# Side-chain swaps at a nanobody interface with a DUF4440 protein

A site that mixes oily and charged side chains poses a chemical problem: a binder must cover the nonpolar surface without stripping water from polar groups and leaving them unpaired. The target here, a bacterial DUF4440 domain-containing protein, presented such a mixture to a nanobody. All structures and binding outcomes described below were computed rather than measured.

Target sequence: MNKTVENQIINAEECLRQAMLASDVTVLNELLAPEILITSHLGELLKKQDDIGAHESGLIKIHELEPSEQHIQIHGEVAIVSVRMKITGSYNGSPANGDFRFTRVWAVSSRGSWHIVAAHIGKIS

Starting nanobody: QLQLVESGGGLVQAGGSMRLSCAASRNAFPIVMGWHRQAPGKQRELVAKISSVGTYYADSVKGRFTISRDNTKNTVYLQMNSLKVEDTAVYYCAAPVTVIGDYYWGQGTQVTVSS

Residues were numbered sequentially along each chain, not by an antibody scheme. Each step was made on the best design so far and compared with it.

## The CDR3 loop

Step 1 made the swap V97P in CDR3 of the starting nanobody, which could not be placed reliably on the target. Predicted affinity increased greatly, and the swap was kept. Pro97 lay against target His41, Leu42 and Tyr91. Proline restricts the backbone and may have held the loop in a shape suited to this surface.

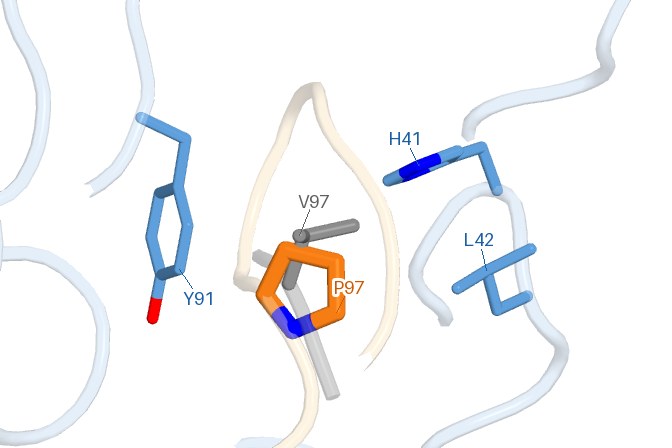
V97P, with the old side chain in gray, the new one in orange, and target His41, Leu42 and Tyr91 in blue. Each close-up shows one of several predicted models, with close polar atoms joined by dashes; a bond that most other predictions lack is treated as absent in the text.

Step 2, T98Y, replaced a threonine that touched target Leu46 and Ala54. The computed consequence was a loss of binding, so threonine stayed. Tyr98 kept both contacts and hydrogen-bonded to target Asp51, but binder Ile31 lost target Gln49. Fitting the ring into this pose may have displaced neighboring residues.

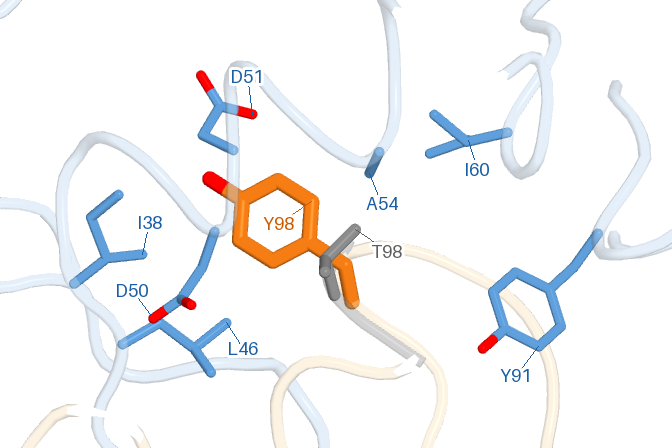
T98Y beside target Leu46, Asp51 and Ala54.

Step 3, I100W, enlarged a residue nestled among target Ile60, Ile87, Gly89, Ala96 and Phe100. The model suggested lower affinity than before, and the swap was dropped. Trp100 reached target Ile62 and hydrogen-bonded to the Ala96 backbone, but binder Ile31, Thr98 and Val99 all lost packing. The indole was probably too bulky for this hydrophobic patch.

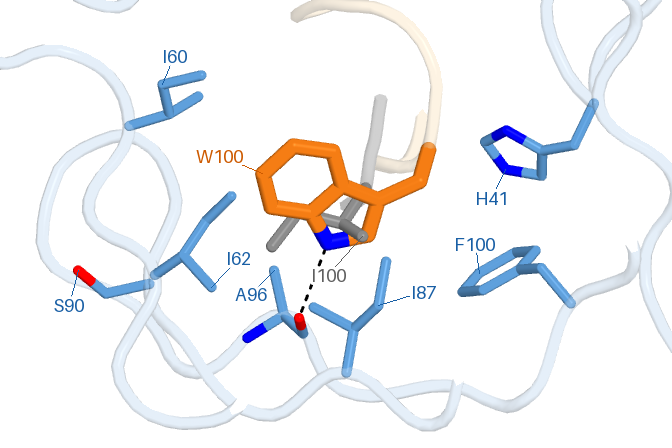
I100W among target Ile60, Ile62, Ile87, Ala96 and Phe100.

Step 4, D102M, removed an aspartate that only grazed target Leu42. Predicted binding went down sharply, and aspartate was retained. The variant had no dependable placement, which so slight a contact did not explain.

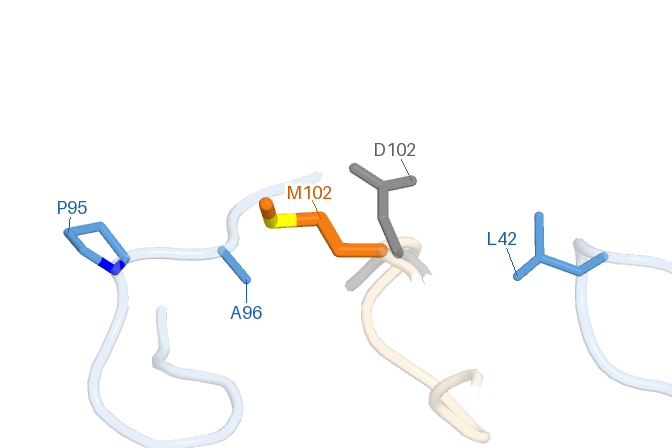
D102M near target Leu42, Pro95 and Ala96.

## CDR1 and the center of CDR3

Step 5, F29H, changed a CDR1 phenylalanine that had no lasting contact with the target. Modelled affinity roughly matched that of the best design so far, which was retained. His29 likewise found no steady partner.

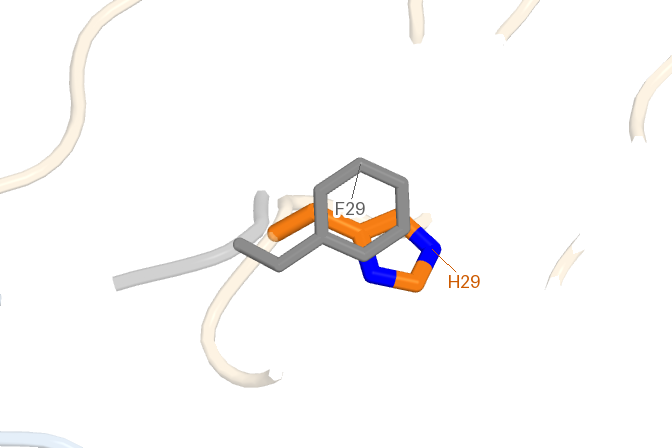
F29H, with no target residue close enough to be drawn.

Step 6 combined P97V and V99I. Pro97 had touched target His41, Leu42 and Tyr91, while Val99 had met target Ile60, Phe102 and Ile121 and hydrogen-bonded through its backbone to His41. The predicted result was a large loss, and the pair was discarded. The binder's position became uncertain again. Restoring the original Val97 could have sufficed for this, so the effect of Ile99 remained unknown.

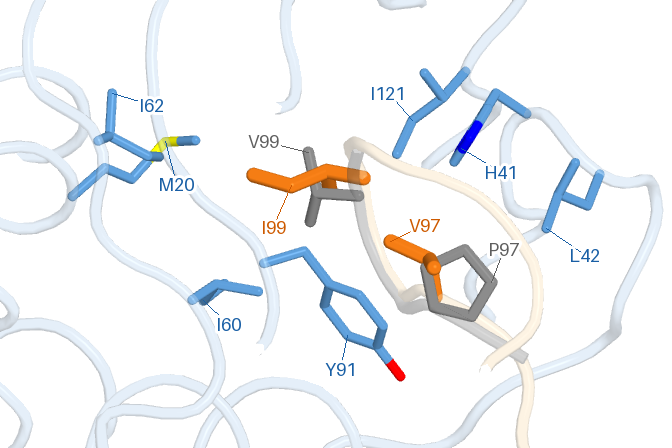
P97V and V99I near target His41, Leu42, Ile60, Tyr91 and Ile121.

Step 7, T98D, put a charge where threonine met target Leu46 and Ala54. The model indicated far lower affinity, and the swap was rejected. No reliable complex emerged, perhaps because a carboxylate is costly to bury beside nonpolar side chains.

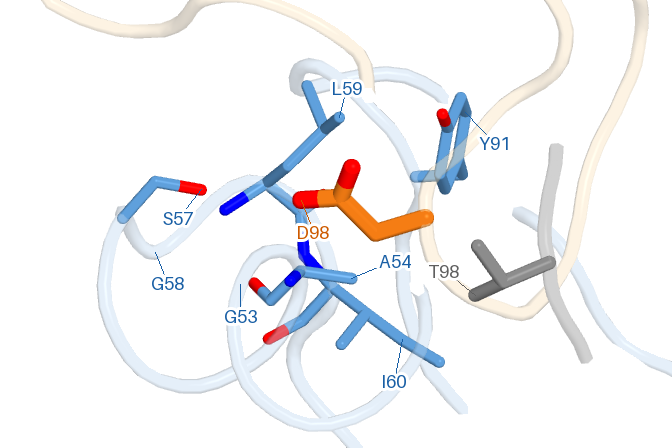
T98D laid onto the earlier design's pose, near target Ala54, Leu59, Ile60 and Tyr91.

Step 8, T98H, tried histidine against the same target pair, Leu46 and Ala54. Computed binding went down, and threonine again stayed. His98 kept those contacts and hydrogen-bonded to the target Asp50 backbone, but binder Ile31 lost target Gln49 and binder Val99 lost target Phe102. As with tyrosine, a new hydrogen bond apparently did not repay disturbed packing.

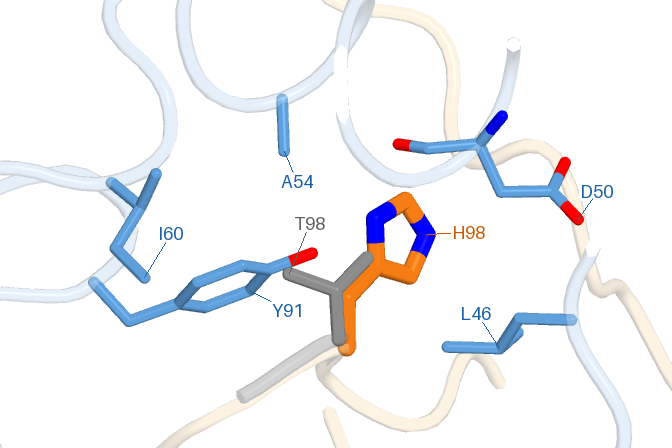
T98H beside target Leu46, Asp50 and Ala54.

Step 9, V99L, lengthened the side chain resting on target Ile60, Phe102 and Ile121. Predicted affinity was about level, and valine was kept. Leu99 preserved that packing and its backbone hydrogen bond to target His41, suggesting room for either aliphatic residue.

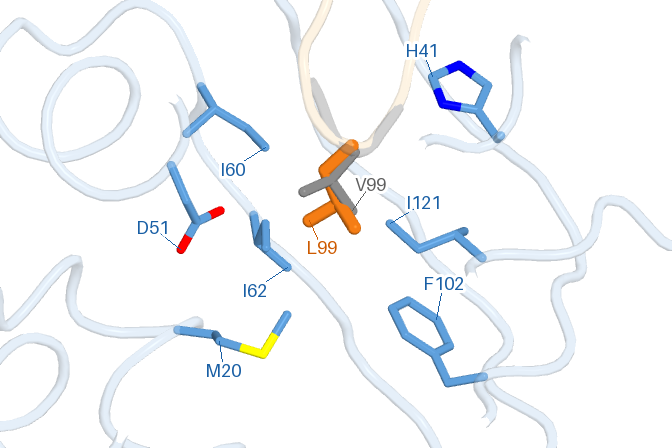
V99L among target His41, Ile60, Phe102 and Ile121.

## CDR1 and the ends of CDR3

Step 10, V32N, altered a CDR1 valine that brushed target Glu44, Leu46 and Asp50. It made little difference to modelled binding and was not adopted. Asn32 only skimmed target Leu45, Leu46 and Asp50, probably too lightly for its polarity to matter.

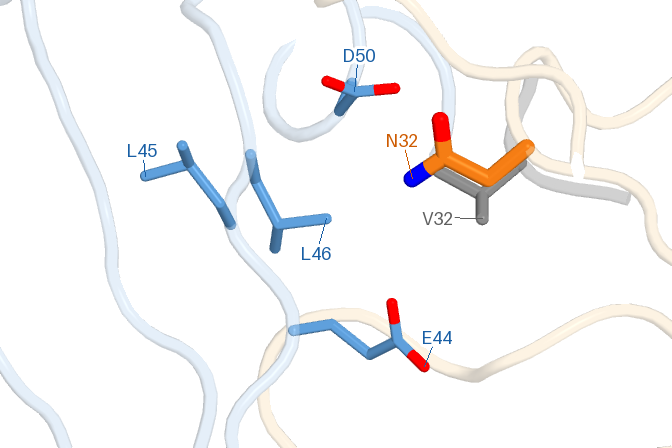
V32N near target Glu44, Leu45, Leu46 and Asp50.

Step 11, Y104F, removed the hydroxyl from a CDR3 tyrosine that scarcely reached target Asn92. The model left affinity about where it was, so tyrosine remained. Phe104 settled against Asn92 and binder Leu2 met target Leu59, but this extra packing seemingly added little.

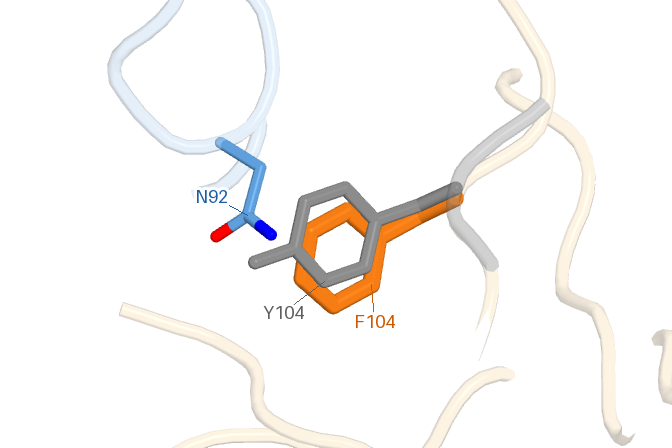
Y104F beside target Asn92.

Step 12, P96L, replaced a proline near the start of CDR3 that rested on target Glu44. Predicted binding went up greatly, and this became the best design so far. Leu96 still touched Glu44, but the pose shifted. Binder Ile31, Val32 and Thr98 gained packing on target Leu46, Glu44 and Tyr91, respectively. Binder Ile31 left target Gln49, Pro97 left target His41, and Leu2 lost its backbone hydrogen bond to target Asn92. A freer backbone or the larger nonpolar side chain may have let the loop seat better.

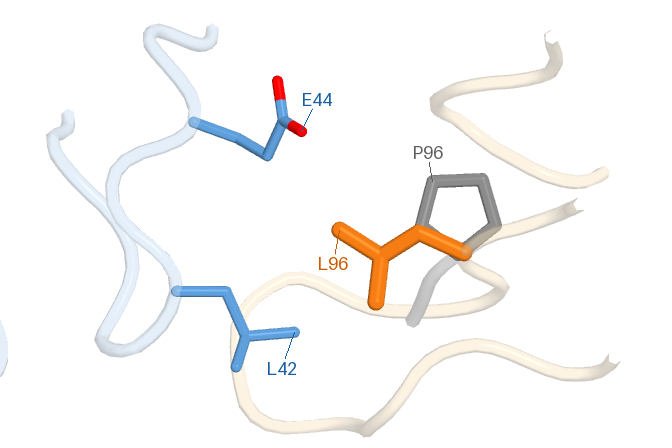
P96L beside target Leu42 and Glu44.

Step 13, F29I, changed the CDR1 phenylalanine, which now grazed target Leu59 and Tyr91. Computed affinity was essentially unchanged, and the swap was set aside. Ile29 made only faint contact with Tyr91, consistent with a peripheral position.

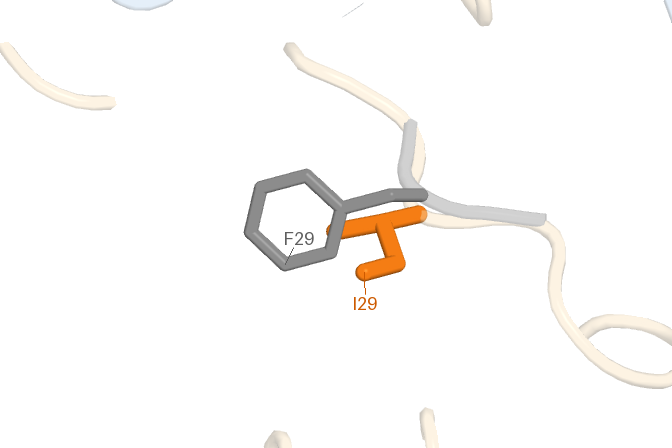
F29I, with no target residue near enough to be shown.

Step 14, L96R, introduced a positive charge where leucine lay against target Glu44. The modelled consequence was a large loss, and leucine stayed. Arg96 formed a salt bridge with Glu44, hydrogen-bonded to target Ser40 and touched Leu42, and further contacts appeared elsewhere. However, the backbones of binder Ile100 and Gly101 lost their hydrogen bonds to target His41. Accommodating arginine probably pulled the loop out of alignment.

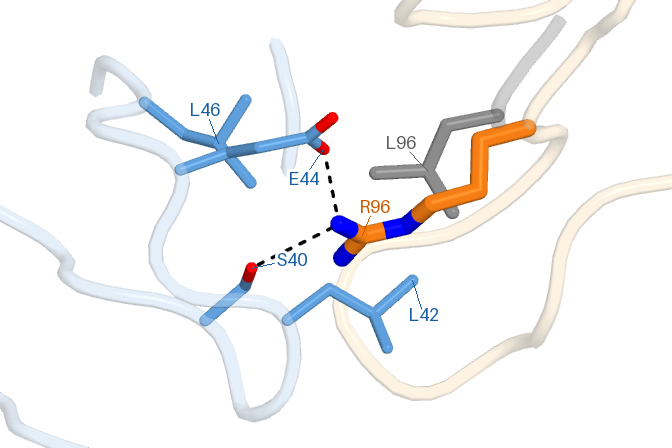
L96R among target Ser40, Leu42, Glu44 and Leu46.

## The CDR3 backbone at target His41

Step 15, G101T, added a side chain to a glycine whose backbone hydrogen-bonded to target His41. The model pointed to lower affinity, and glycine was kept. The bond survived, while binder Val99 traded target Asp51 for Ile121. A branched residue may have strained a conformation that glycine adopted easily.

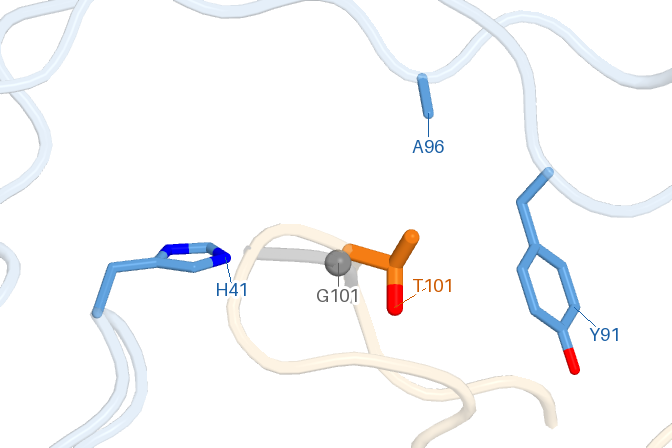
G101T near target His41, Tyr91 and Ala96.

Step 16, G101P, placed proline at the same contact with target His41. Predicted binding fell steeply, and the swap was dropped. Pro101 lost the hydrogen bond and merely brushed target His41 and Leu42, although binder Thr98 gained target Ala54. Proline's rigidity and lack of an amide hydrogen could both have contributed.

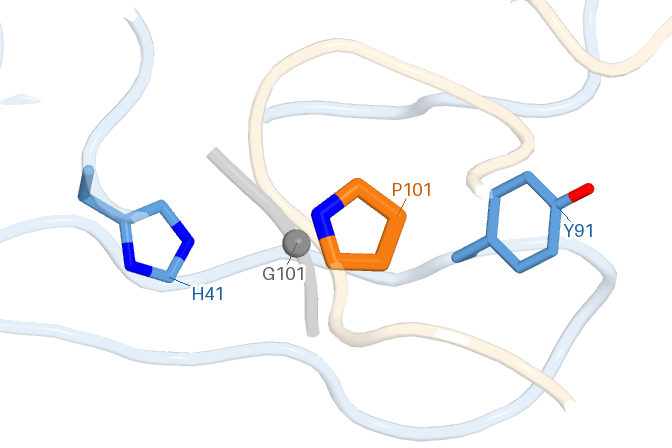
G101P near target His41 and Tyr91.

## Contacts around target Leu59 and Asp50

Step 17 paired F29H with T98Y. Phe29 had lightly touched target Leu59 and Tyr91, and Thr98 had rested on Tyr91. Predicted affinity increased, and both swaps were carried forward. His29 packed against Leu59, while Tyr98 spanned target Ile60, Tyr91 and Ala96. Neither swap had helped alone before the pose shifted, so their new surroundings may have suited them better. Neither was tested alone afterward, and the credit could not be divided.

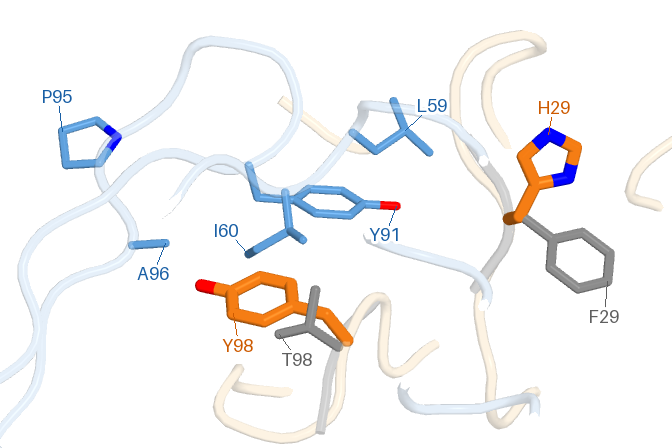
F29H and T98Y with target Leu59, Ile60, Tyr91 and Ala96.

Step 18 combined S52E in CDR2 with G101T. Ser52 had hydrogen-bonded to target Asp50, and the Gly101 backbone to target His41. The computed result was a loss, and neither swap was kept. Thr101 held its bond, but Glu52 only packed against Asp50, bringing like charges together. Binder Tyr98 moved from target Ala96 to Asp51 and Ala54, and binder Val99 lost Asp51. Since G101T had already been unfavorable alone, any cost of Glu52 was unresolved.

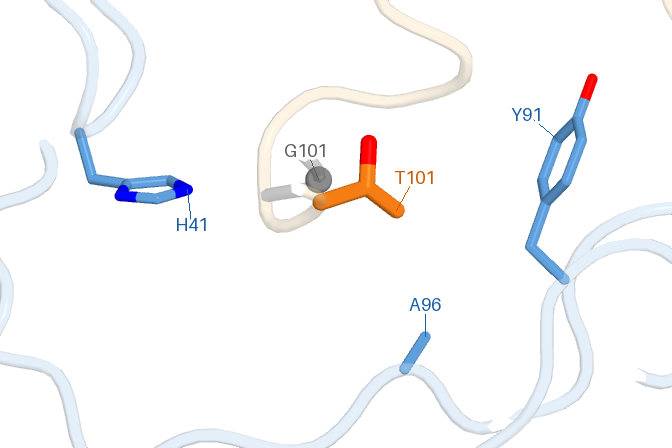
G101T beside target His41, Tyr91 and Ala96.

Step 19, A28S, added a hydroxyl to a CDR1 alanine in glancing contact with target Leu59 and Tyr91. The model suggested about the same affinity, and alanine stayed. Ser28 only grazed Tyr91, apparently offering the hydroxyl little to do.

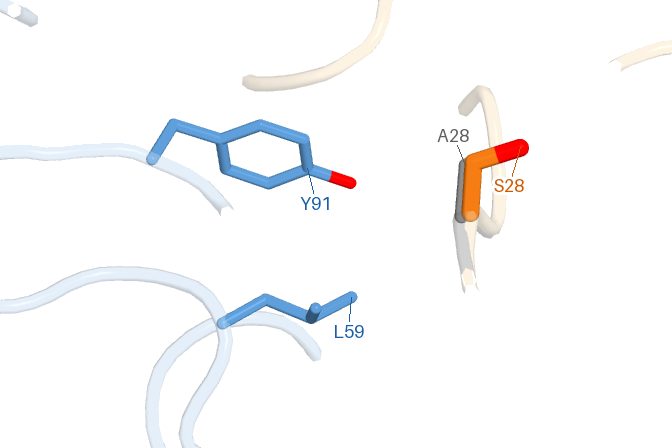
A28S near target Leu59 and Tyr91.

## The interface as a whole

The best design overall came from step 17 and carried F29H, P96L, V97P and T98Y. It was predicted to bind far better than the starting nanobody, and its interface was modelled with confidence.

Final nanobody: QLQLVESGGGLVQAGGSMRLSCAASRNAHPIVMGWHRQAPGKQRELVAKISSVGTYYADSVKGRFTISRDNTKNTVYLQMNSLKVEDTAVYYCAALPYVIGDYYWGQGTQVTVSS

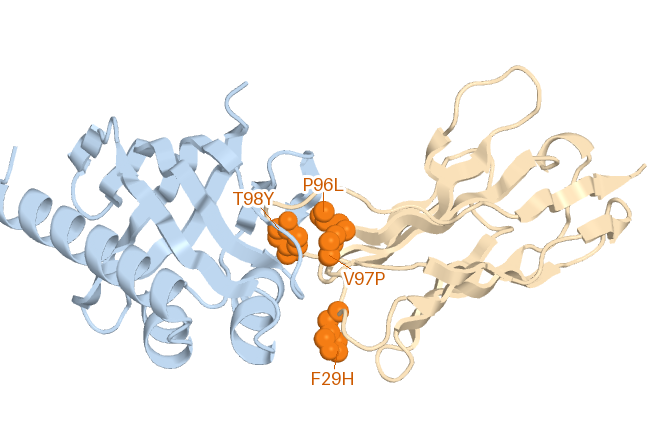
The final complex, with the target in pale blue, the binder in pale orange, and side chains that differ from the start as orange spheres.

The predictions favored an interface carried by a largely nonpolar CDR3. Binder Leu96 lay against target Glu44, a rigid Pro97 against Tyr91, an aliphatic Val99 against Leu46 and Asp51, and a moderately sized Ile100 against Ile87 and Phe100. The backbones of binder Ile100 and Gly101 hydrogen-bonded to target His41. An aromatic residue at binder position 98 was favored only alongside Leu96 and His29. The target's acids had polar partners, with binder Lys49 and Tyr103 engaging Glu44 and binder Ser52 engaging Asp50, although none of these was varied alone.

The predictions disfavored arginine at binder position 96, valine at 97, aspartate at 98, tryptophan at 100, threonine or proline in place of Gly101, and methionine in place of Asp102. Added hydrogen bonds or a salt bridge brought no predicted benefit in variants where a bulkier side chain also disrupted existing packing or the backbone bonds to target His41.